Editing a minibinder against an FAD binding domain

A phenylalanine sits on one helix of the target, an aromatic ring in a site made largely of alanines, leucines and other nonaromatic residues. The target is an FAD binding domain-containing protein from Oxalobacteraceae, possibly just one domain of it, and the design is a 74-residue minibinder. Every structure and binding effect described here is a computational prediction, not a measurement.

Target sequence: MHSSRKLSIGIVGAGTAGLATAIAFARLGHNVQVFEKHPGLAMLGAGLLIQPQGVAALLALGVGPEFAAGSLPIERLLGKNHRSWTLVDIPYRSHEARAVSRSALAHLLLNAALLAGVTIRFGAQVGQVETEGTHGFACVDGERIGFDLLVIADGAASVLSAQAGLAVSATQYKWGALW

Starting binder: GELVPFDPESNTGYKILDQISPPFKVFADNDPDIKSGEAFFATAKDEDGNEVVVLVLVFYDKDGKIKKAYALEL

Co-folded model of the target and the binder:
């Protein structure tokens, strides 16, 4: 995989990781298609604390103004357990952290992906992934679509990402074999 | 930025600092020696010592050893 060639990138899942990955590749001029099984963005979860490194990633993805508008600065994170052990004590003056709702983050990433030219197919459940020759294939709605790189970013609760343990045999990397 | 090959075990090219995201699975192209792959966002230092944000792709052989790694500087 050399840096001078425009790649076709398939991404399964329009969650935070999927959309962030899509934006990263699309801003470099790659052809990016995202498949999301739900008919629209995933709905609510609890608010998120985005640590300074995550904020840096969002800024680098080019969503700084939108993220600033949709998030709140956190100047200090202090946590202790019931034994008064300090678990986290971070003053954020030089390392910005922010709180954001999951919905706000999802929408700003979706908009940034669309503006970057990412094609997003909602209501498109990838039932199977395959590898053949130089391509990874996503199988959706009876269609088999090939990509130079196929990313599985559909979250921890996803059937495609679910597994018993994290040890992986060198002979068991096809998604059909992991279910 | 472009996908830049690097060696994470020798810190040639990029030195990974903090992993930002959990890893997610990727399927690589055509190298017959590659059996699995993963990607994650991280902070890193480039060869000039600048702190940057990268998407890291790491590809493994059948024994789970790193065969190739790439950084996509954001």
């Amino acid at each position: 995989m050399h840096s001078s060639r425009k790649l076709s990138i398939g991404i399964v899942g329009a969650g935070t990781a999927g959309l962030a990955t899509a934006i990263a590749f699309a801003r470099l001029g790659h052809n990016v298609q995202v498949f999301e099984k739900h008919p629209g963005l995933a709905m609510l979860g609890a608010g998120l604390l985005i640590q300074p490194q995550g904020v840096a990633a969002l800024l680098a993805l080019g969503v700084g103004p939108e993220f600033a508008a949709g998030s709140l600065p956190i100047e200090r994170l202090l946590g202790k357990n019931h034994r008064s052990w300090t678990l986290v004590d971070i003053p954020y003056r030089s390392h910005e952290a922010r709180a954001v709702s999951r919905s706000a983050l999802a929408h700003l990433l979706l908009n940034a992906a669309l503006l970057a030219g990412v094609t997003i197919r909602f209501g498109a459940q990838v039932g199977q992934v395959e590898t053949e020759g130089t391509h990874g294939f996503a199988c959706v709605d009876g269609e088999r679509i090939g990509f130079d790189l196929l990313v599985i970013a559909d979250g921890a609760a996803s059937v495609l990402s679910a597994q018993a343990g994290l040890a992986v045999s060198a002979t068991q990397y096809k998604w059909g074999a992991l279910w | 930025g472009e996908l830049v090959p690097f060696d994470p075990e020798s810190n040639t090219g990029y030195k990974i600092l903090d992993q930002i995201s959990p890893p997610f699975k990727v399927f690589a192209d055509n190298d017959p020696d590659i059996k699995s792959g993963e990607a994650f966002f991280a902070t890193a230092k480039d060869e000039d010592g600048n702190e940057v944000v990268v998407l890291v792709l790491v590809f493994y052989d059948k024994d789970g050893k790193i065969k190739k790694a790439y950084a996509l500087e954001l």

Each variant is made from the baseline, the best design so far, and compared with it. Edits always refer to binder positions.

D18Q/V26W would impair predicted recognition of the target. True?

Result: True, recognition is predicted to suffer badly. In the starting binder, D18 hydrogen bonds to target Q53, and V26, on strand 2, rests against target V151. The variant cannot be placed reliably on the target. Tryptophan may be too bulky for the valine's space, but the edits cannot be separated, and both are dropped.

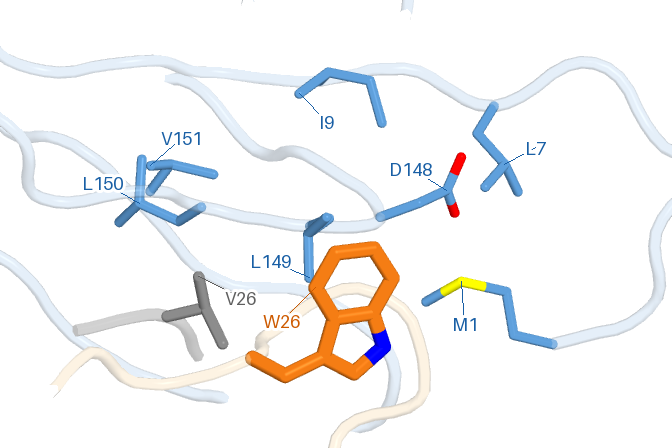
V26W laid onto the earlier design's pose, with the old side chain gray, the new one orange and target residues, including L149, L150 and V151, blue. These views use one predicted model apiece and draw its polar contacts as dashes; only those that persist from model to model count as bonds in the text.

After F24V/F40Y/L74M, how well is this binder expected to bind?

Result: Probably better than before. On strand 2, the smaller V24 gives up target A17 and T21, keeps V151 and reaches A153. The terminal M74 holds target A24 and A60 but loses L61, while binder position 40 makes no lasting contact either way. The pose shifts, bringing binder F41 to target A24 and binder L57 to target F25, so the gain may come from better seating. This variant becomes the baseline.

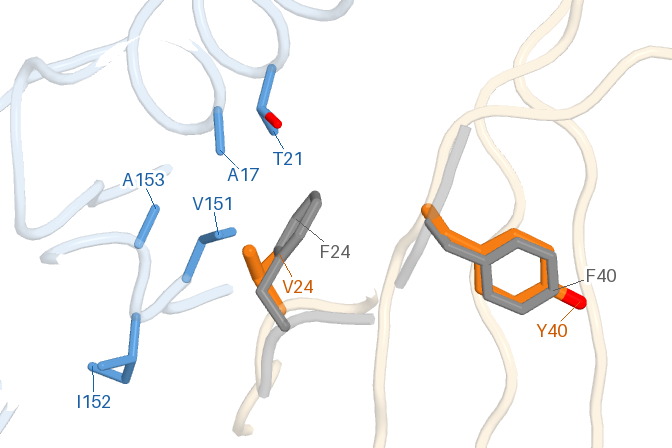
F24V/F40Y, shown with target A17, T21, V151 and A153.

Which direction does predicted affinity move with F59W/L72Q?

Result: Sharply downward. W59, on strand 4, settles against target L149, which the phenylalanine only grazes. Q72, on strand 5, keeps target L28 but loses A24 and F25. The binder shifts, and its F41 leaves target A20 and T21. The larger ring, or an amide beside a nonpolar patch, could be responsible. The baseline stays.

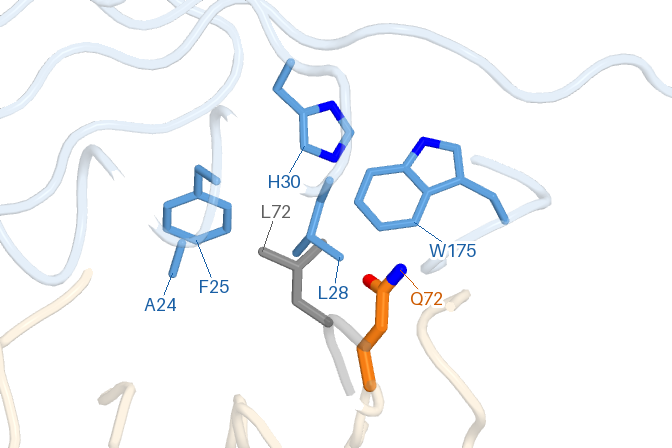
L72Q, shown with target A24, F25 and L28.

Does E2K/K25E/K68R give better predicted affinity than the baseline has?

Result: No, poorer affinity is predicted. The loop edit E2K removes a hydrogen bond to target H2. E25 preserves strand 2's backbone bond to target I152 and adds a hydrogen bond to S161, while binder position 68 stays out of steady contact. The new contacts do not explain the decline, though the lost bond might. None of these edits is kept.

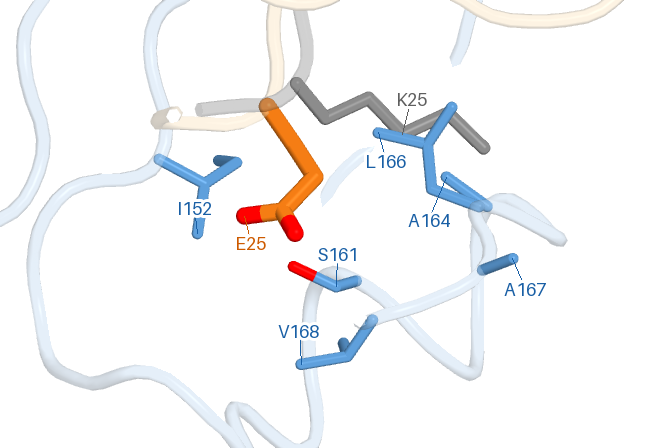
K25E, shown with target I152, S161 and L166.

What happens to modelled affinity when L3F/F27L is introduced?

Result: It holds about steady. In the opening loop, F3 adds target M1, F25 and H30 to an existing contact with L7. Binder L27 retains the backbone bond to target L150 and the packing against V129, T131 and I152. Leucine seems a reasonable nonpolar substitute here, although the two edits could also offset each other. The baseline is unchanged.

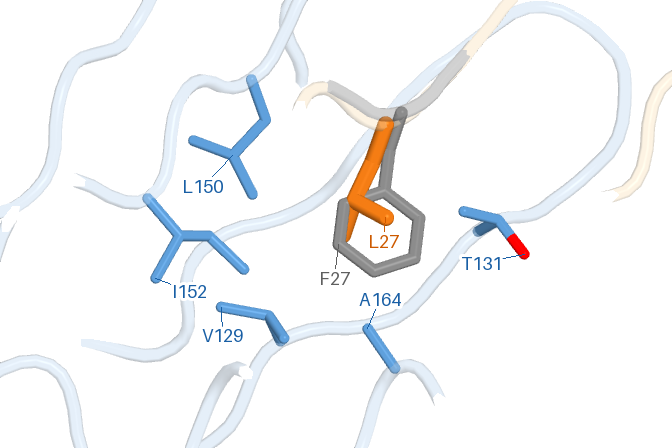
F27L, shown with target V129, T131, L150 and I152.

How is the computed thermodynamic favourability of binding affected by D18N/F41L/E73Q?

Result: It goes down. On strand 3, binder F41 spans target A20, T21, A24 and L61, whereas leucine reaches only A57 and L61, and the pose shifts. N18 loses touch with target K174, and position 73 still just brushes target L28. Leucine may surrender the ring's reach while offering little in return. The edits are discarded.

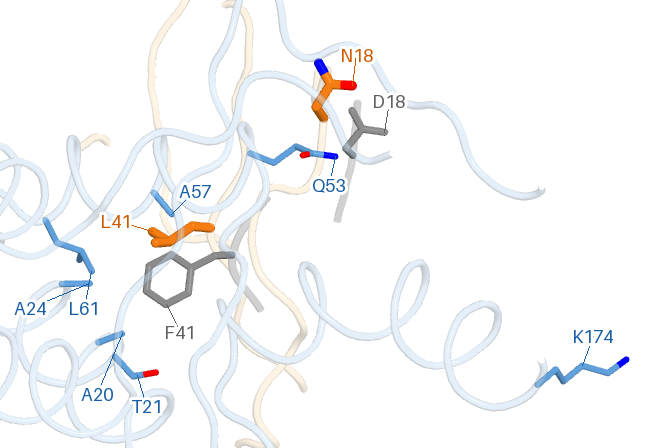
F41L/D18N, shown with target A20, T21, A24, A57, L61 and K174.

F41L/L55Q would impair predicted recognition of the target. True?

Result: True, poorer recognition is predicted. L41 again moves to target A57 and L61. Q55, on strand 4, still meets target F25, but now sets a polar amide beside the ring. Both F41L variants also pull binder V53 off target A56 and A57, which casts suspicion on the shared edit without isolating it. The baseline stands.

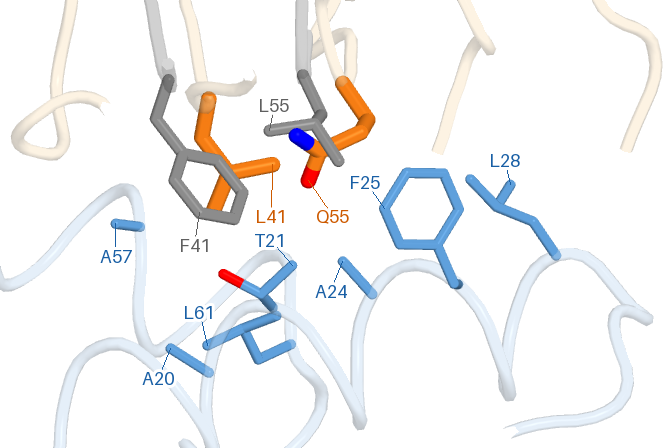
F41L/L55Q, shown with target A24, F25, A57 and L61.

After Q19S/I20K, how well is this binder expected to bind?

Result: Probably less well than before. The baseline's loop residue I20 lies against target Q53, K174 and W175 and forms backbone bonds with the latter two. Lysine keeps none of this, and the pose shifts, although binder S19 picks up target Q53. A flexible, charged side chain seems a poor replacement for a branched nonpolar one here. Neither edit carries forward.

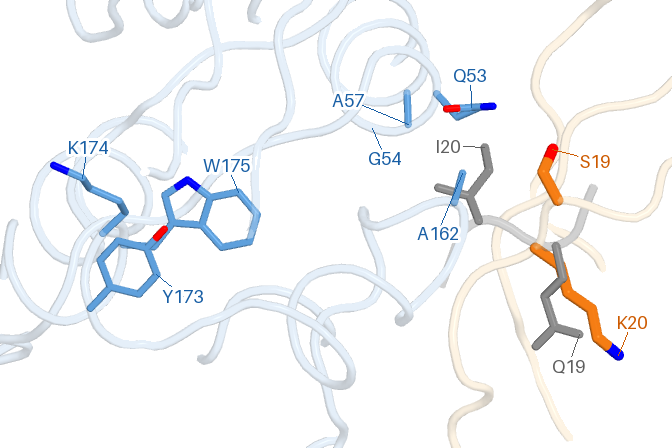
I20K/Q19S, shown with target Q53, K174 and W175.

Which direction does predicted affinity move with K25F/L72V?

Result: Steeply downward. The binder's new F25 keeps the backbone bond to target I152 and spreads over S161, L166, A167 and V168. V72 retains target L28 but no longer reaches the target's A24 and F25. With packing both gained and lost, the contacts do not account for so large a fall. The baseline stays.

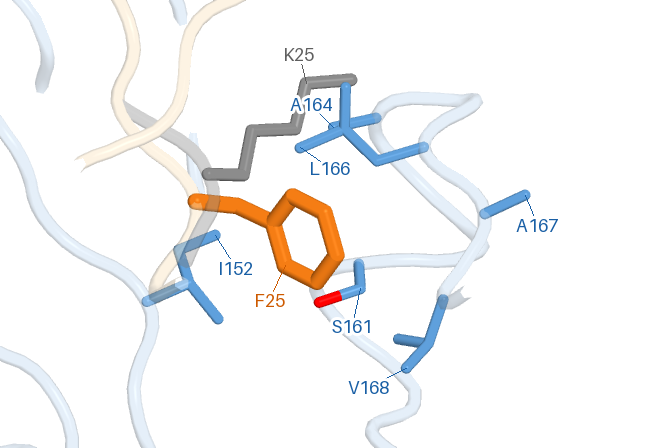
K25F, shown with target I152, S161, L166 and V168.

Does G1D/L3F/D18Y give better predicted affinity than the baseline has?

Result: No, the predicted affinity is far poorer. D1 loses glycine's backbone bond to target L28, and F3 moves from target L7 to F25 and L28. On strand 1, Y18 gains hydrogen bonds to the target backbone at K174, W175 and G176. Glycine's flexibility may matter, but no single cause is clear, and all three edits are dropped.

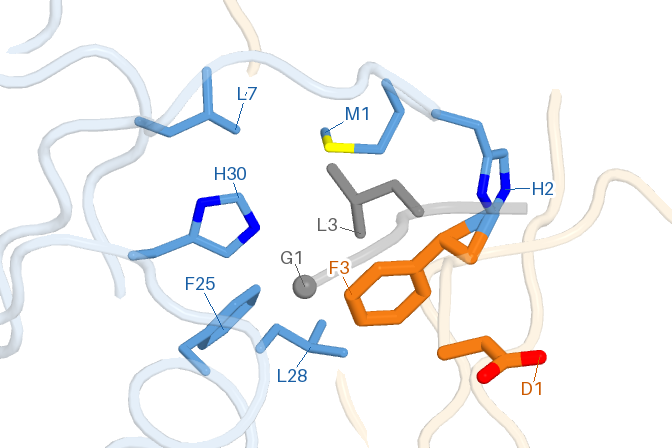
L3F/G1D, shown with target L7, F25 and L28.

What happens to modelled affinity when L72P/M74W is introduced?

Result: It falls a long way. P72 touches only target L28, and W74 finds no stable partner where methionine meets target A24 and A60. Proline lacks a backbone NH and may distort strand 5, while tryptophan may not fit the methionine's niche. The baseline is retained.

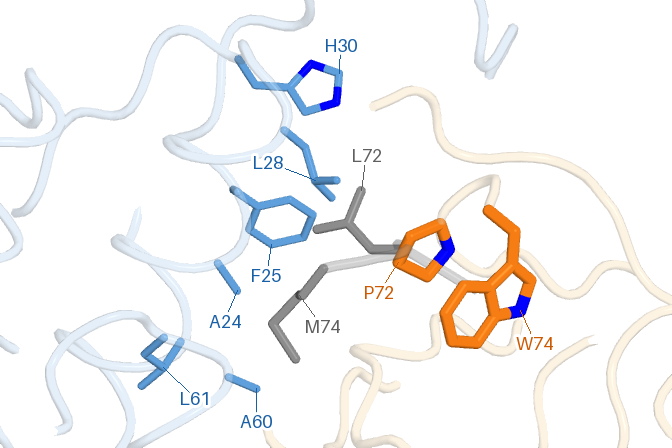
L72P/M74W, shown with target A24, F25, L28 and A60.

How is the computed favourability of binding affected by V4T/I20T/F27Y?

Result: It goes down. T20 keeps target Q53 but loses the packing and backbone bonds with K174 and W175. Y27 keeps its backbone bond to target L150 but leaves V129, and binder position 4 has no steady partner before or after. Hydroxyl groups at two nonpolar contact positions are a plausible cost. These edits are set aside.

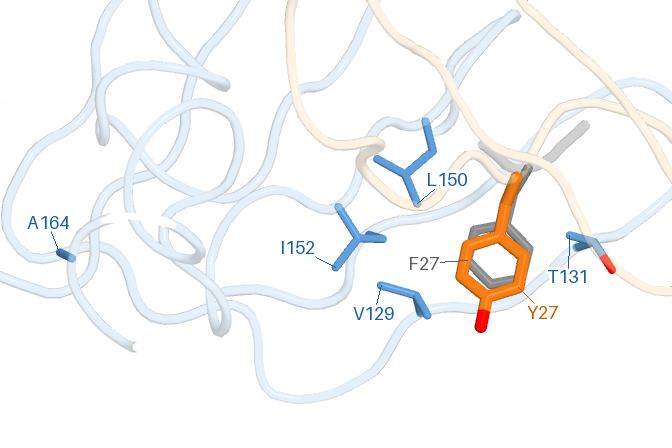
F27Y, shown with target V129, T131, L150 and I152.

D29N/L72A would impair predicted recognition of the target. True?

Result: Not true; recognition is predicted to improve. In the loop after strand 2, D29 only skims target G133 and T134, whereas neutral N29 nestles against T134 and H135. A72 keeps only target L28, and the pose shifts. Glutamine, valine and proline lose the same contacts at this position, so that loss alone cannot explain their variants' poor showing. Removing the loop's charge may help, or the small alanine may let the binder resettle. This variant is the new baseline.

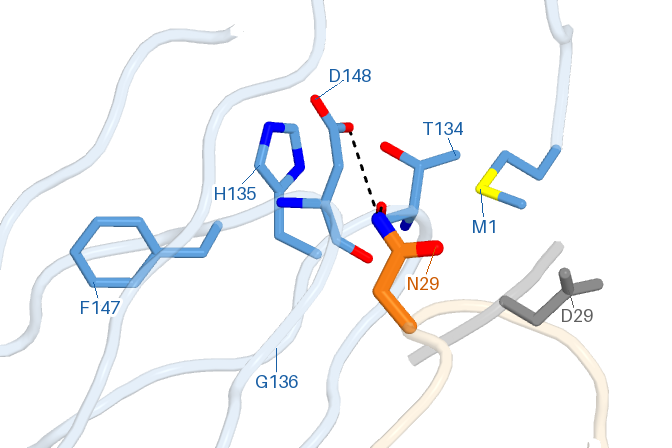
D29N, shown with target T134, H135 and D148.

After E2M/L57F, how well is this binder expected to bind?

Result: Probably far less well than before. In the baseline, E2 grazes target S3 and S4, and L57, on strand 4, leans on target F25. The variant has no dependable pose, so its contacts are unknown. Crowding between the new ring and target F25 is one possibility. Both edits are dropped.

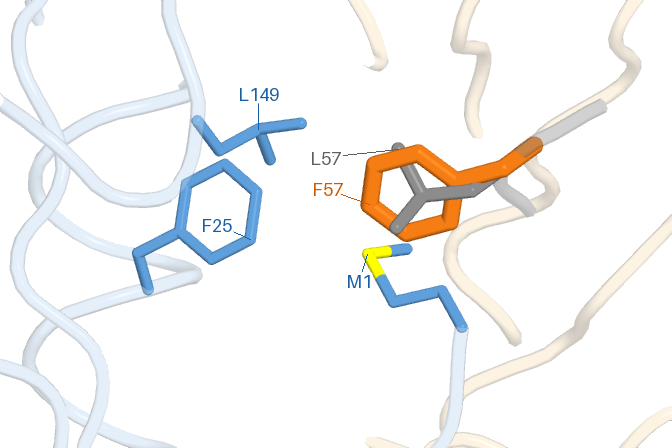
L57F, shown with target M1, F25 and L149.

Which direction does predicted affinity move with N29Y/F41Q?

Result: Upward. Y29 keeps target T134 and H135 and extends to T131, G136, L150 and V168. Q41 leaves target A20 and A24 and lies against A57 and L61, much as leucine does, but its amide also hydrogen bonds to the backbone of A57. Either that bond or the tyrosine's broad packing could explain the gain. Both edits join the baseline.

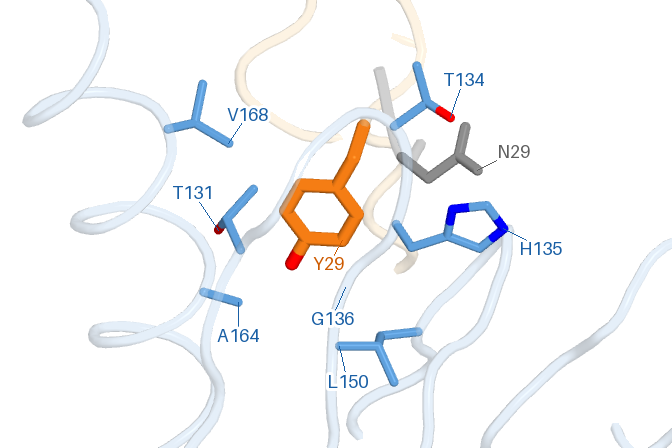
N29Y, with the old binder laid onto the new pose, shown with target T131, T134, H135, L150 and V168.

Does S21E/L55Y give better predicted affinity than the baseline has?

Result: No, much poorer affinity is predicted. Binder L55 now covers target A24, F25 and L28, and tyrosine loses L28. Loop position 21 remains marginal, trading a faint contact with target A57 for one with G54. As with L55Q, a polar group may suit this greasy helix face poorly, though the added charge could also contribute. The baseline stays.

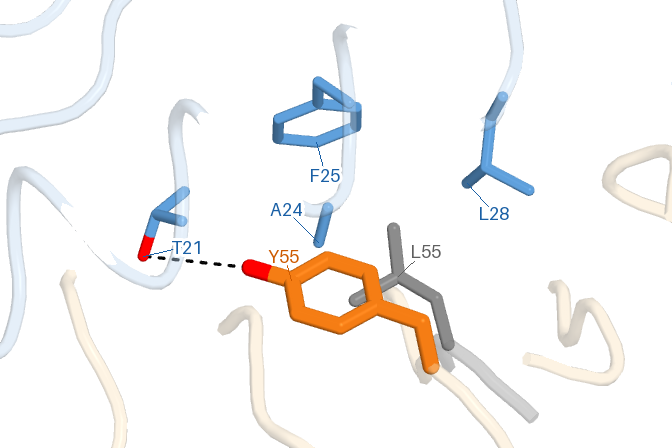
L55Y, shown with target T21, A24, F25 and L28.

What happens to modelled affinity when V24Q/F27K/Y29F is introduced?

Result: It falls sharply. Q24 loses target T21. K27 keeps the backbone bond to target L150 but exchanges I152, S161, A164 and G165 for V129. F29 leaves target T131, T134 and V168 for V129, F147 and D148, and binder Q41 loses its hydrogen bond. Polar side chains on strand 2's packing positions are a likely cost, though the missing tyrosine hydroxyl may matter too. Nothing is carried forward.

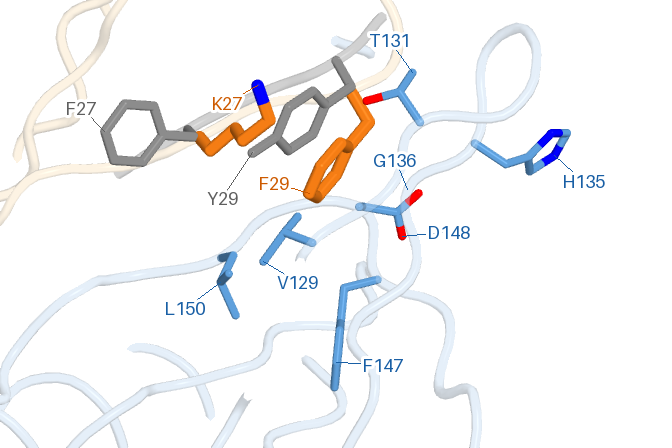
Y29F/F27K, shown with target V129, T131, H135, F147 and L150.

How is the computed favourability of binding affected by I20F/V26I?

Result: It goes down markedly. F20 meets the same target residues as isoleucine: Q53, A56 and A57. I26, although larger than valine, only brushes target L149 and V151, and binder Q41 again loses its hydrogen bond. Together with V26W, this suggests little spare room at position 26, but neither edit is tested alone. The baseline holds.

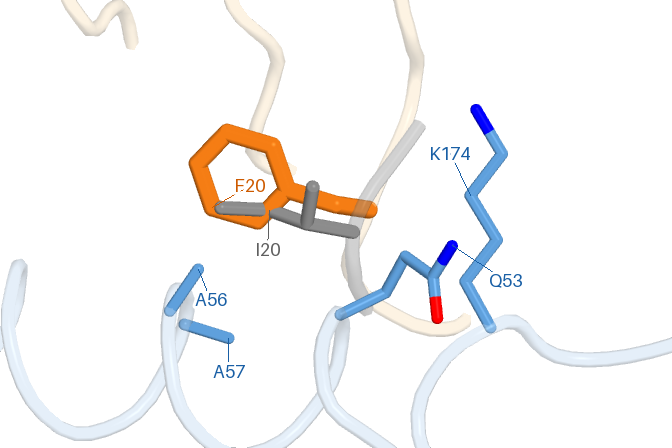
I20F, shown with target Q53, A56, A57 and K174.

The best design overall is the N29Y/F41Q variant, which differs from the start by F24V/D29Y/F40Y/F41Q/L72A/L74M. It is predicted to bind far better than the starting design, and its interface is modelled with confidence.

Final binder: GELVPFDPESNTGYKILDQISPPVKVFAYNDPDIKSGEAYQATAKDEDGNEVVVLVLVFYDKDGKIKKAYAAEM

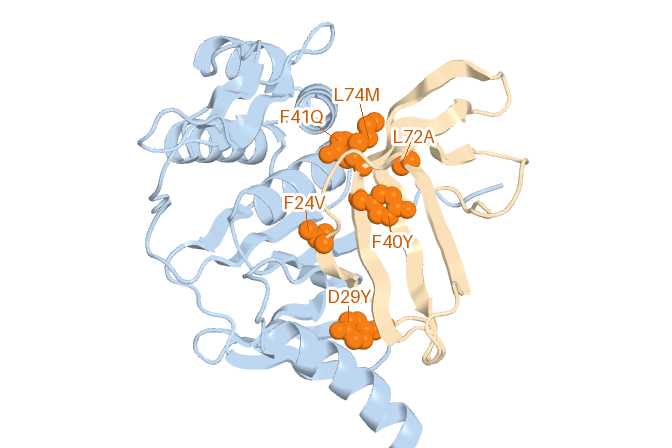
The whole final complex, with the target pale blue, the binder pale orange and the side chains that differ from the start as orange spheres.

The predictions favour a binder whose strand 2 pairs with the target's strand, through backbone bonds from binder K25 and F27 to target I152 and L150. Along it they favour compact valines at positions 24 and 26 and a nonpolar residue at 27, either phenylalanine or perhaps leucine. Just beyond, a tyrosine at 29 covers the target loop around T134.

Against the target's helices, the favoured side chains are mostly aliphatic: binder L55 and L57 on target F25, binder I20 on target Q53, A56 and A57, and binder M74 on target A24 and A60. Alanine suffices at binder position 72, and glutamine suits position 41, where its amide finds a backbone partner.

The predictions argue against extra bulk at binder positions 26 and 57, tryptophan at 74, proline in strand 5, and polar or charged replacements at 20, 24, 27 and 55. Every variant combines edits, so these preferences remain inferences, and added contacts alone do not guarantee better predicted binding.